# Tuning a nanobody against UPF0235 protein Meso_3232

The target was UPF0235 protein Meso_3232, from Alphaproteobacteria.

Target sequence: MPPSSWSRRSKNGIEIFVRLTPKSSSDAIEGVTEGPDGQAFLKARVRAIPEAGKANEALERLLASALGVPRRDVAVSSGAASRRKTVSITGDAAPLIASLDTIAEKRQGGGASAET

Starting nanobody, numbered sequentially along the chain: QVQLVESGGGLVQPGGSLRLSCAASGFTFDSFNMNWVRQPPGKGLEWVSGINYKGSIITYADSVEGRFTIIRDNDKKMVYLQMTSLKTEDTAVYYCARESDDDDPIPDGGLVVEGQGTQVTVSS

Predicted starting complex, target first:
Amino acid sequence: MPPSSWSRRSKNGIEIFVRLTPKSSSDAIEGVTEGPDGQAFLKARVRAIPEAGKANEALERLLASALGVPRRDVAVSSGAASRRKTVSITGDAAPLIASLDTIAEKRQGGGASAET
Amino acid sequence: QVQLVESGGGLVQPGGSLRLSCAASGFTFDSFNMNWVRQPPGKGLEWVSGINYKGSIITYADSVEGRFTIIRDNDKKMVYLQMTSLKTEDTAVYYCARESDDDDPIPDGGLVVEGQGTQVTVSS
């Protein structure tokens, strides 16, 4: 799926749409999928429990690593207490969108950094 | 029970300043995005400002940007709205609102207003 189906440009960079599964066996990006409403999102899972923002912080670390951007430039901007989230990524939009194409090409494969 | 208690409103002249407070209880405060909304006389709710769960993303309505500052203190479970350069159009009841925790595919957002609000009146 093209990045424009699960992300958008923002004032200071981009926003991506994520579905997070917390309390999982690994930290991994699982690829892009479409929900029942037709909205596309990036699936991710983290070991962290969904308590006191821990799952959000783990997601932010995972995405920062996957996109090659500083941790401080990645933050959950909406849906902090929900599994469906918007994540803000600060930076130049064009290079960031190119990095999203790389994540989408992996499809269902997720990131290589996570363990089971 | 979820409680949001607003305070700090009052009567001020145009150009004046106020600091609103919101005390939160009954939920895991640092897991939720928080917002201020207001209801001007005879009108519906209008979104004013938002701050994400850890305070790293802050947003404002165009009408208040540069004049209002949202702040959260997760240790004290407080949200504040520092208002400066107040205008008569800022007159409203101000509420703090919690972002919903609904996992339904309905779009992100949805604000939960639980408190009685605090009246701000800006009058010359």

All structures, and all verdicts on whether binding rose, fell or held steady, came from computation rather than measurement.

## The helix contact and the loop around target Ala81

The first round made the substitution Tyr53→Ser in the binder's second complementarity-determining region (CDR2). The tyrosine had rested against target Gly53, Asn56 and Ala80 and hydrogen-bonded to Glu60 on the target's helix. The variant's predicted affinity decreased. No reliable pose emerged, but serine was probably too short to replace the ring or reach Glu60. The starting design remained the parent.

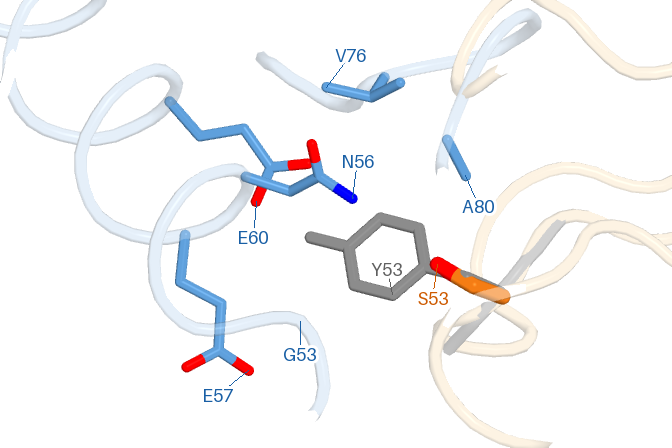
Tyr53→Ser laid onto the parent's pose, with the old side chain gray, the new one orange, and target Gly53, Asn56, Glu60 and Ala80 among the blue residues. Dashes in these pictures mark polar contacts in a single prediction; the discussion ignores those that don't recur across predictions.

The next round introduced Asp101→Gly in CDR3, where the aspartate had leaned on target Ala81. The computed outcome for binding was a large improvement. Gly101 only grazed target Ala81 and Ser82, but neighboring binder Asp102 gained a backbone-to-backbone hydrogen bond with Ala81. Glycine allows backbone angles that other residues resist, which may have let the two loops fit together. This variant became the parent.

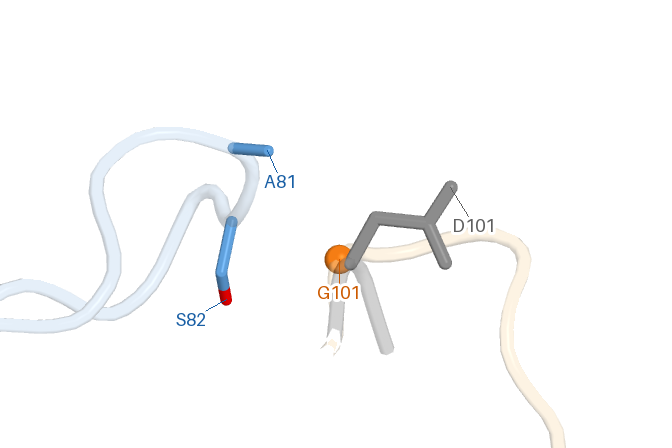
Asp101→Gly beside target Ala81 and Ser82.

Phe32→Arg in CDR1 and Ser56→Arg in CDR2 came together. The phenylalanine had covered target Ala81, while the serine had scarcely reached target Ala75. With both arginines, the binder was expected to bind far less avidly, and the pair was dropped. The complex could not be modelled with confidence. Losing the ring or adding bulky positive charges could have been responsible, and neither substitution was tested alone.

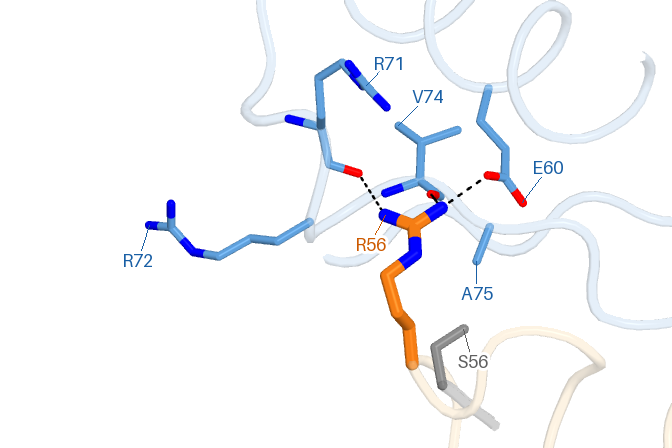
Ser56→Arg near target Glu60, Arg71, Arg72, Val74 and Ala75.

Tyr53→Trp enlarged a binder side chain that now touched target Gly53, Asn56, Glu57, Val76 and Ala80 and hydrogen-bonded to Glu60. Once tryptophan was in the sequence, predicted affinity was much lower, so the parent stood. The larger ring kept most of the packing but lost Val76 and the bond to Glu60. Aromatic character was apparently not enough without tyrosine's shape and hydroxyl.

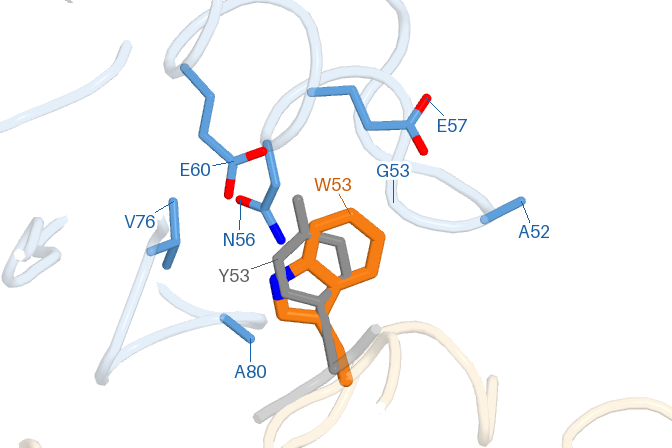
Tyr53→Trp among target Gly53, Asn56, Glu57, Glu60, Val76 and Ala80.

Tyr53→Leu put a branched aliphatic group in place of the same ring, between the target's helix and Ala80. The variant's modelled affinity fell sharply, and tyrosine stayed. There was no trustworthy pose to inspect. Like serine and tryptophan, however, leucine cannot hold a hydroxyl at the far end of a flat ring, a plausible common reason for their losses.

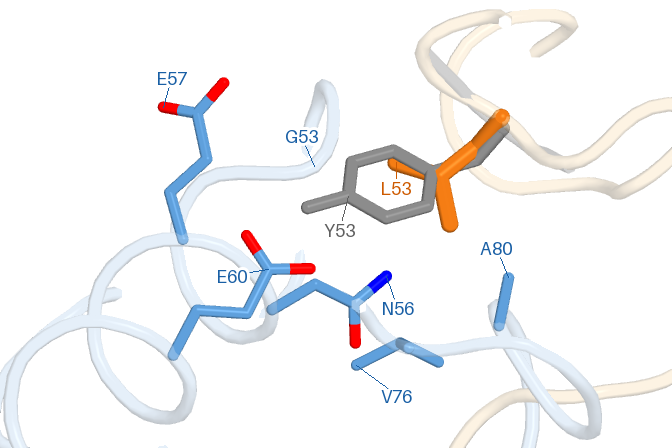
Tyr53→Leu laid onto the parent's pose, with target Gly53, Asn56, Glu57, Glu60, Val76 and Ala80.

## The strand and loop from target Ala75 to Ala81

The following round made Glu99→Leu near the start of CDR3. The glutamate had lain against target Ser78 and hydrogen-bonded to the backbone of Gly79 and Ala80. The predicted result was a steep decline in binding, and the substitution was discarded. The variant's placement was uncertain, but a leucine side chain cannot accept hydrogen bonds, so it probably left that backbone without a partner.

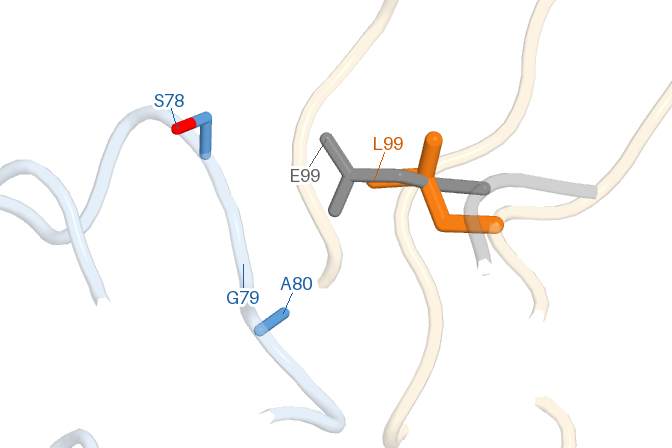
Glu99→Leu laid onto the parent's pose, beside target Ser78, Gly79 and Ala80.

Ile57→Tyr changed a CDR2 residue that sat on Ala75 and Ser77 of a target strand. With tyrosine there, the binder was predicted to hold the target more tightly. Tyr57 kept both contacts and also reached target Ser88, suggesting that a long, flat side chain covered this sheet surface more fully. The substitution was carried forward.

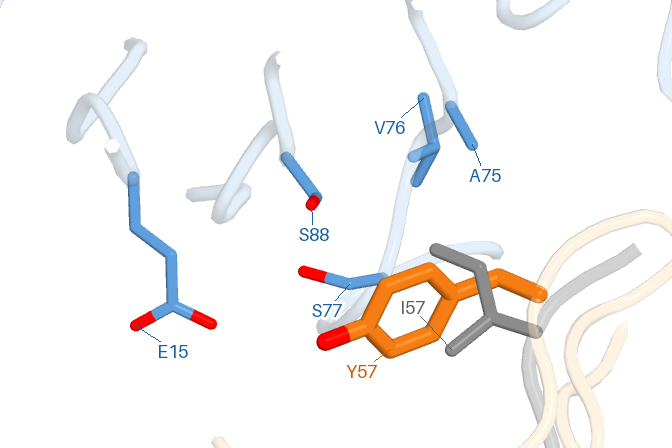
Ile57→Tyr with target Glu15, Ala75, Val76, Ser77 and Ser88.

Asp30→Ser and Phe32→Tyr were paired in CDR1, where the old residues had touched target Ala52 and Ala81, respectively. Once both were in place, computed affinity was higher, and the variant became the parent. Ser30 only brushed target Ala52 and Gly53, while Tyr32 stayed on Ala81. Elsewhere, binder Thr28 settled against target Ala52, and binder Asp102 formed a salt bridge with target Arg83. A small resettling of the loops may explain the gain, which could not be assigned to either substitution alone.

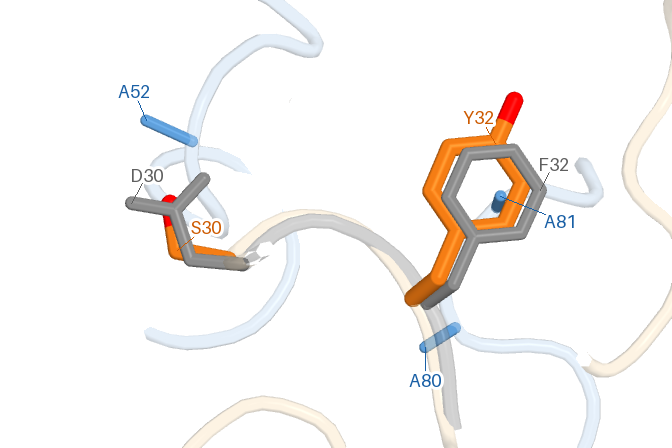
Phe32→Tyr and Asp30→Ser near target Ala52, Ala80 and Ala81.

## Charged contacts and the rim at target Ala52

Lys54→Arg was combined with Glu99→Lys. Binder Lys54 had formed a salt bridge with target Glu60 while lying near the like charge of target Arg71, and binder Glu99 had held the target's Gly79 and Ala80 backbone. The variant's predicted affinity dropped greatly, and neither substitution was kept. No dependable pose was found. Lysine, like leucine, cannot accept hydrogen bonds through its side chain at position 99, which could account for the loss, while the effect of Arg54 remained unknown.

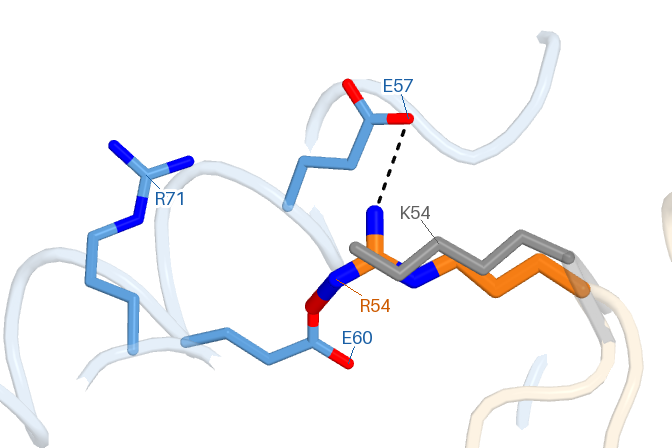
Lys54→Arg near target Glu57, Glu60 and Arg71.

Ser30→Ile added bulk where the binder's serine had made only glancing contact with target Ala52 and Gly53. The modelled outcome was essentially no change in binding. Ile30 pressed against Ala52, but binder Thr28 lost its contact with that same residue. One contact seemed simply to have replaced another, and the parent kept Ser30.

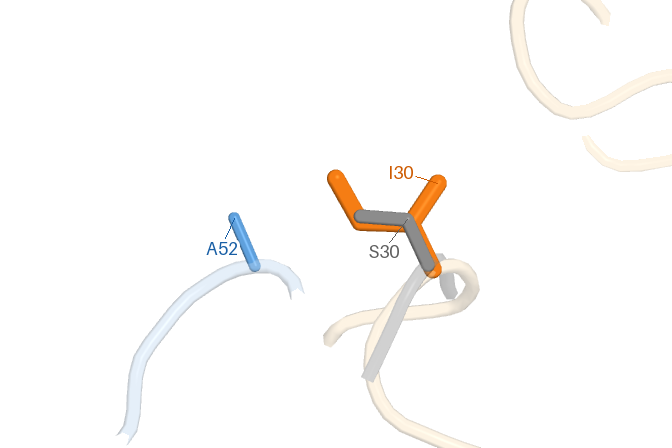
Ser30→Ile beside target Ala52.

Asp108→Arg reversed the charge of a CDR3 residue that had formed a salt bridge with target Arg84. With this substitution, the binder was expected to bind more avidly. Arg108 lay against target Ser82 and Arg84, despite the latter's positive charge, and binder Asp102 lost its salt bridge to target Arg83. Charge pairing did not explain the gain, though the added packing may have outweighed salt bridges that were worth little near water. Arg108 joined the parent.

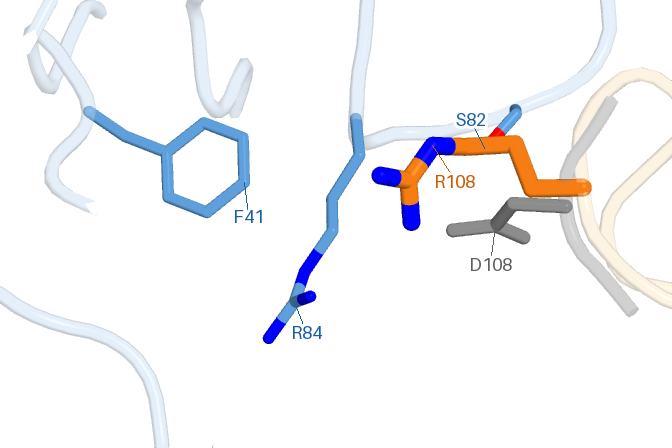
Asp108→Arg with target Phe41, Ser82 and Arg84.

## The backbone of target Val76 and Ser77

Asn33→Leu replaced a CDR1 amide that had hydrogen-bonded to the backbone of target Ser77. Once leucine was in the sequence, predicted affinity was far lower. Leu33 touched target Ala80 instead, and binder Glu99 gained a hydrogen bond to target Ser78. These additions apparently could not repay the lost backbone bond, so Asn33 was retained.

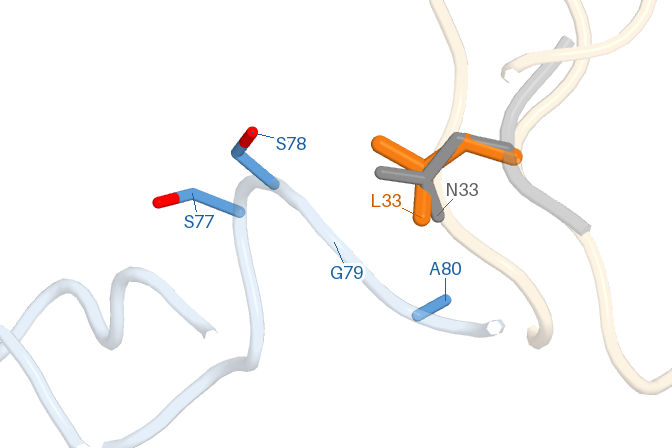
Asn33→Leu beside target Ser77, Ser78, Gly79 and Ala80.

Asn52→Val altered the CDR2 residue that had hydrogen-bonded to the backbone of target Val76. The variant's computed affinity decreased steeply, leaving the parent unchanged. Val52 rested on target Ser77 and binder Glu99 again bonded to target Ser78, but the Val76 bond was gone and binder Arg108 slipped off target Ser82. As at position 33, nonpolar contact seemed a poor exchange for satisfying a polar backbone group.

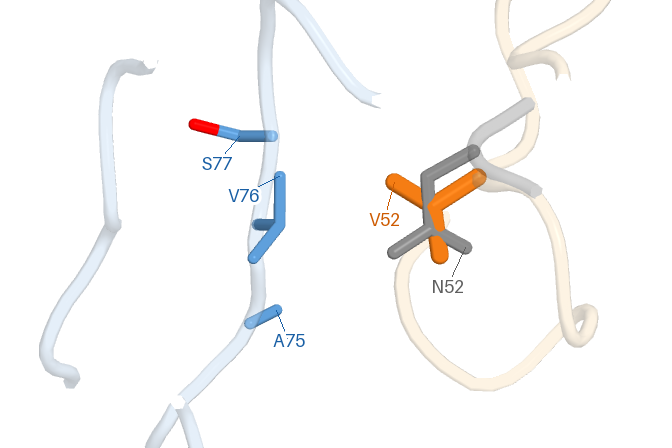
Asn52→Val beside target Ala75, Val76 and Ser77.

## The loop from target Gly79 to Arg83

One round joined Tyr57→Ala with Asp102→Gln. Binder Tyr57 had covered target Ala75, Ser77 and Ser88. Binder Asp102 had paired its backbone with that of target Ala81, touched and hydrogen-bonded to Ser82, and bonded to the backbone of Arg83. The predicted outcome was a large decline in binding, and both were rejected. Ala57 reached only Ser77. Gln102 kept the Ala81 and Arg83 bonds and leaned on Arg83, but both it and binder Arg108 lost Ser82. Either site could have contributed.

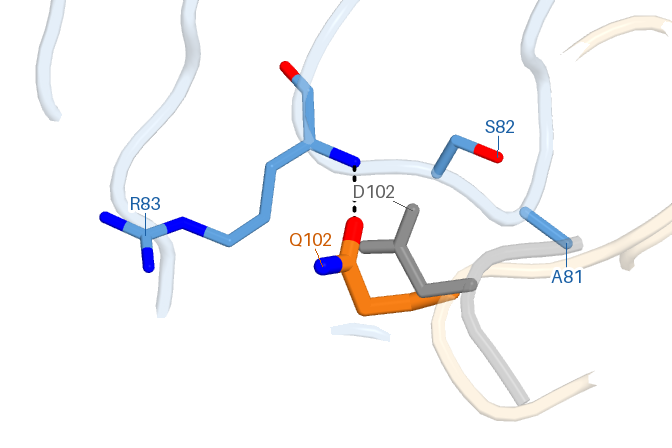
Asp102→Gln with target Ala81, Ser82 and Arg83.

Asp102→Phe changed only the binder aspartate that had engaged target Ala81, Ser82 and Arg83. With phenylalanine, the binder was predicted to bind much more weakly, so the parent stood. Only the backbone bond to Ala81 survived at this position. The ring could not make the aspartate's side-chain hydrogen bonds, and its bulk may have been an added burden.

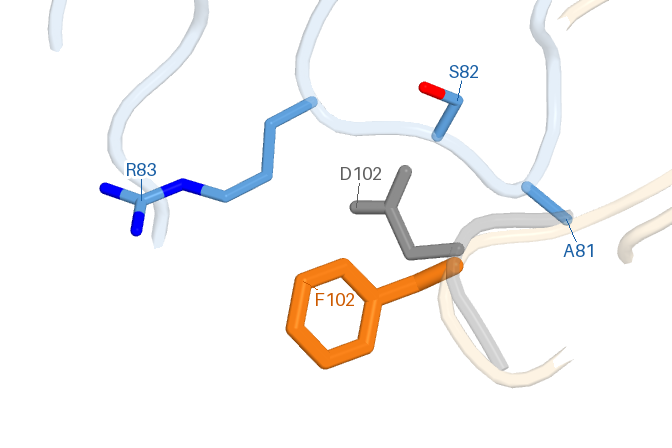
Asp102→Phe with target Ala81, Ser82 and Arg83.

Asp102→Ile exchanged the same hydrogen-bonding carboxylate for a compact, branched hydrocarbon. Once isoleucine was present, modelled affinity was lower, and it was not adopted. Ile102 kept the backbone bond to target Ala81 and nestled against Arg83. That packing probably made up only part of the cost of the missing bonds to Ser82 and Arg83.

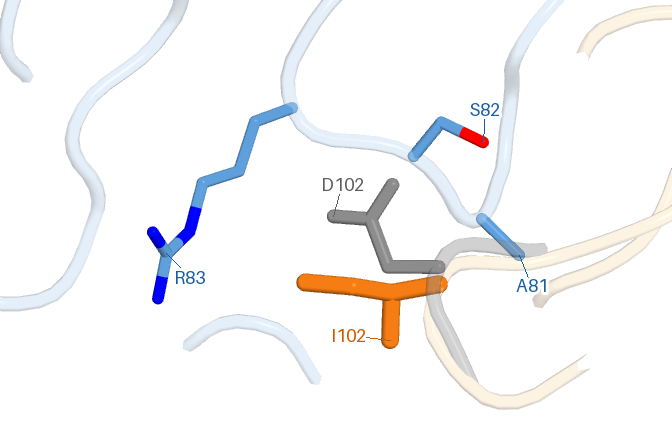
Asp102→Ile with target Ala81, Ser82 and Arg83.

Asp102→Leu roughly preserved the shape of the aspartate beside target Ser82 and Arg83 while removing its polarity. The variant's predicted affinity decreased, and aspartate stayed. Leu102 held only the backbone bond to target Ala81. Every replacement at this position had lost the Ser82 contact, suggesting that the short polar side chain supplied something shape alone could not.

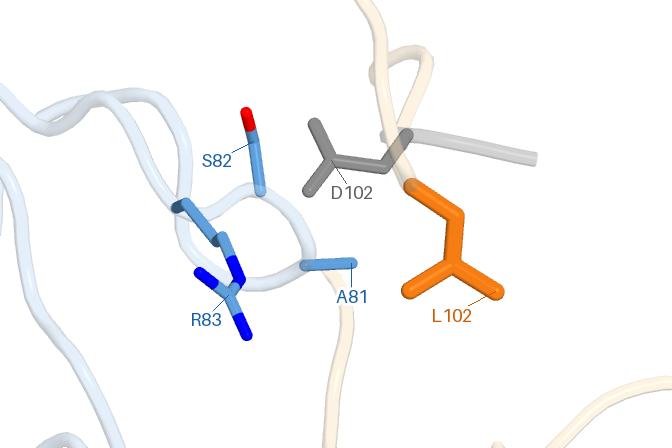
Asp102→Leu with target Ala81, Ser82 and Arg83.

Tyr32→Ile was introduced with Glu99→Asn. The binder's tyrosine had rested on target Ala81, and its glutamate had touched target Ser78 and bonded to the Gly79 and Ala80 backbone. The computed outcome was a severe decline in binding, and the pair was set aside. The binder could not be placed reliably. Asparagine may have been too short to reproduce the glutamate's bonds, although losing the ring at position 32 could also have mattered.

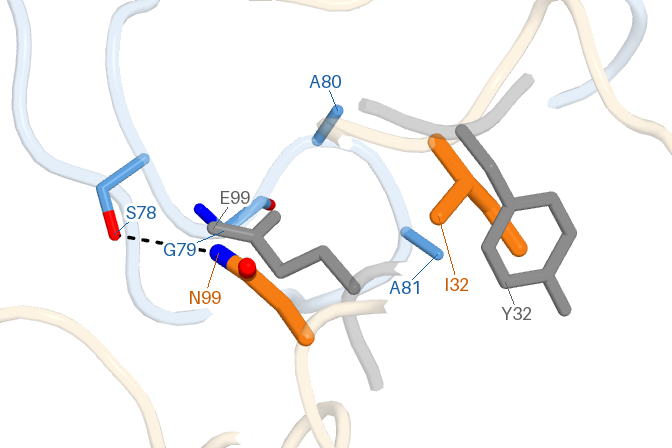
Glu99→Asn and Tyr32→Ile near target Ser78, Gly79, Ala80 and Ala81.

## The whole interface

The best design carried Asp30→Ser, Phe32→Tyr, Ile57→Tyr, Asp101→Gly and Asp108→Arg. It was predicted to bind far better than the start, and its interface was modelled with confidence.

Final sequence: QVQLVESGGGLVQPGGSLRLSCAASGFTFSSYNMNWVRQPPGKGLEWVSGINYKGSYITYADSVEGRFTIIRDNDKKMVYLQMTSLKTEDTAVYYCARESGDDDPIPRGGLVVEGQGTQVTVSS

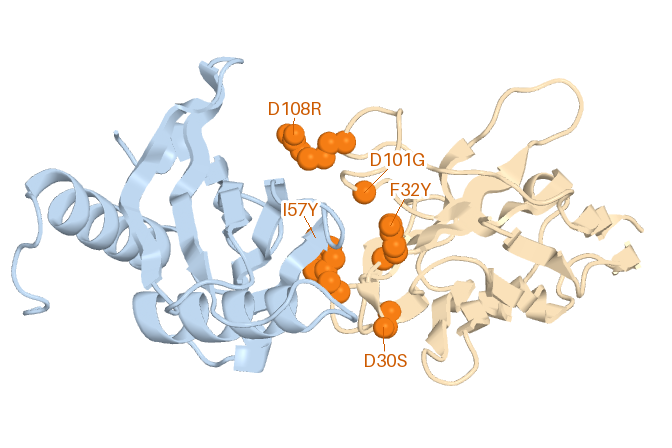
The final complex, with the target pale blue, the binder pale orange and the side chains that differ from the start as orange spheres.

The predictions favored a binder that met the target's backbone with polar side chains: Asn33 for target Ser77, Asn52 for Val76, Glu99 for Gly79 and Ala80, and Asp102 for Arg83, with a further bond to Ser82. At the target's helix they favored binder Tyr53, whose ring packed broadly while its hydroxyl reached Glu60. Binder Lys54 also paired with Glu60, though it was never varied alone.

Around these anchors, the models preferred tyrosine at binder position 57 to cover the sheet, glycine at 101 beside the target's loop, and arginine at 108 against target Ser82 and Arg84. Every retained design had an aromatic ring at position 32, whereas position 30 accepted serine or isoleucine about equally. The predictions argued against hydrophobic replacements at binder positions 33, 52, 99 and 102, and against exchanging Tyr53 for a smaller side chain or a larger ring.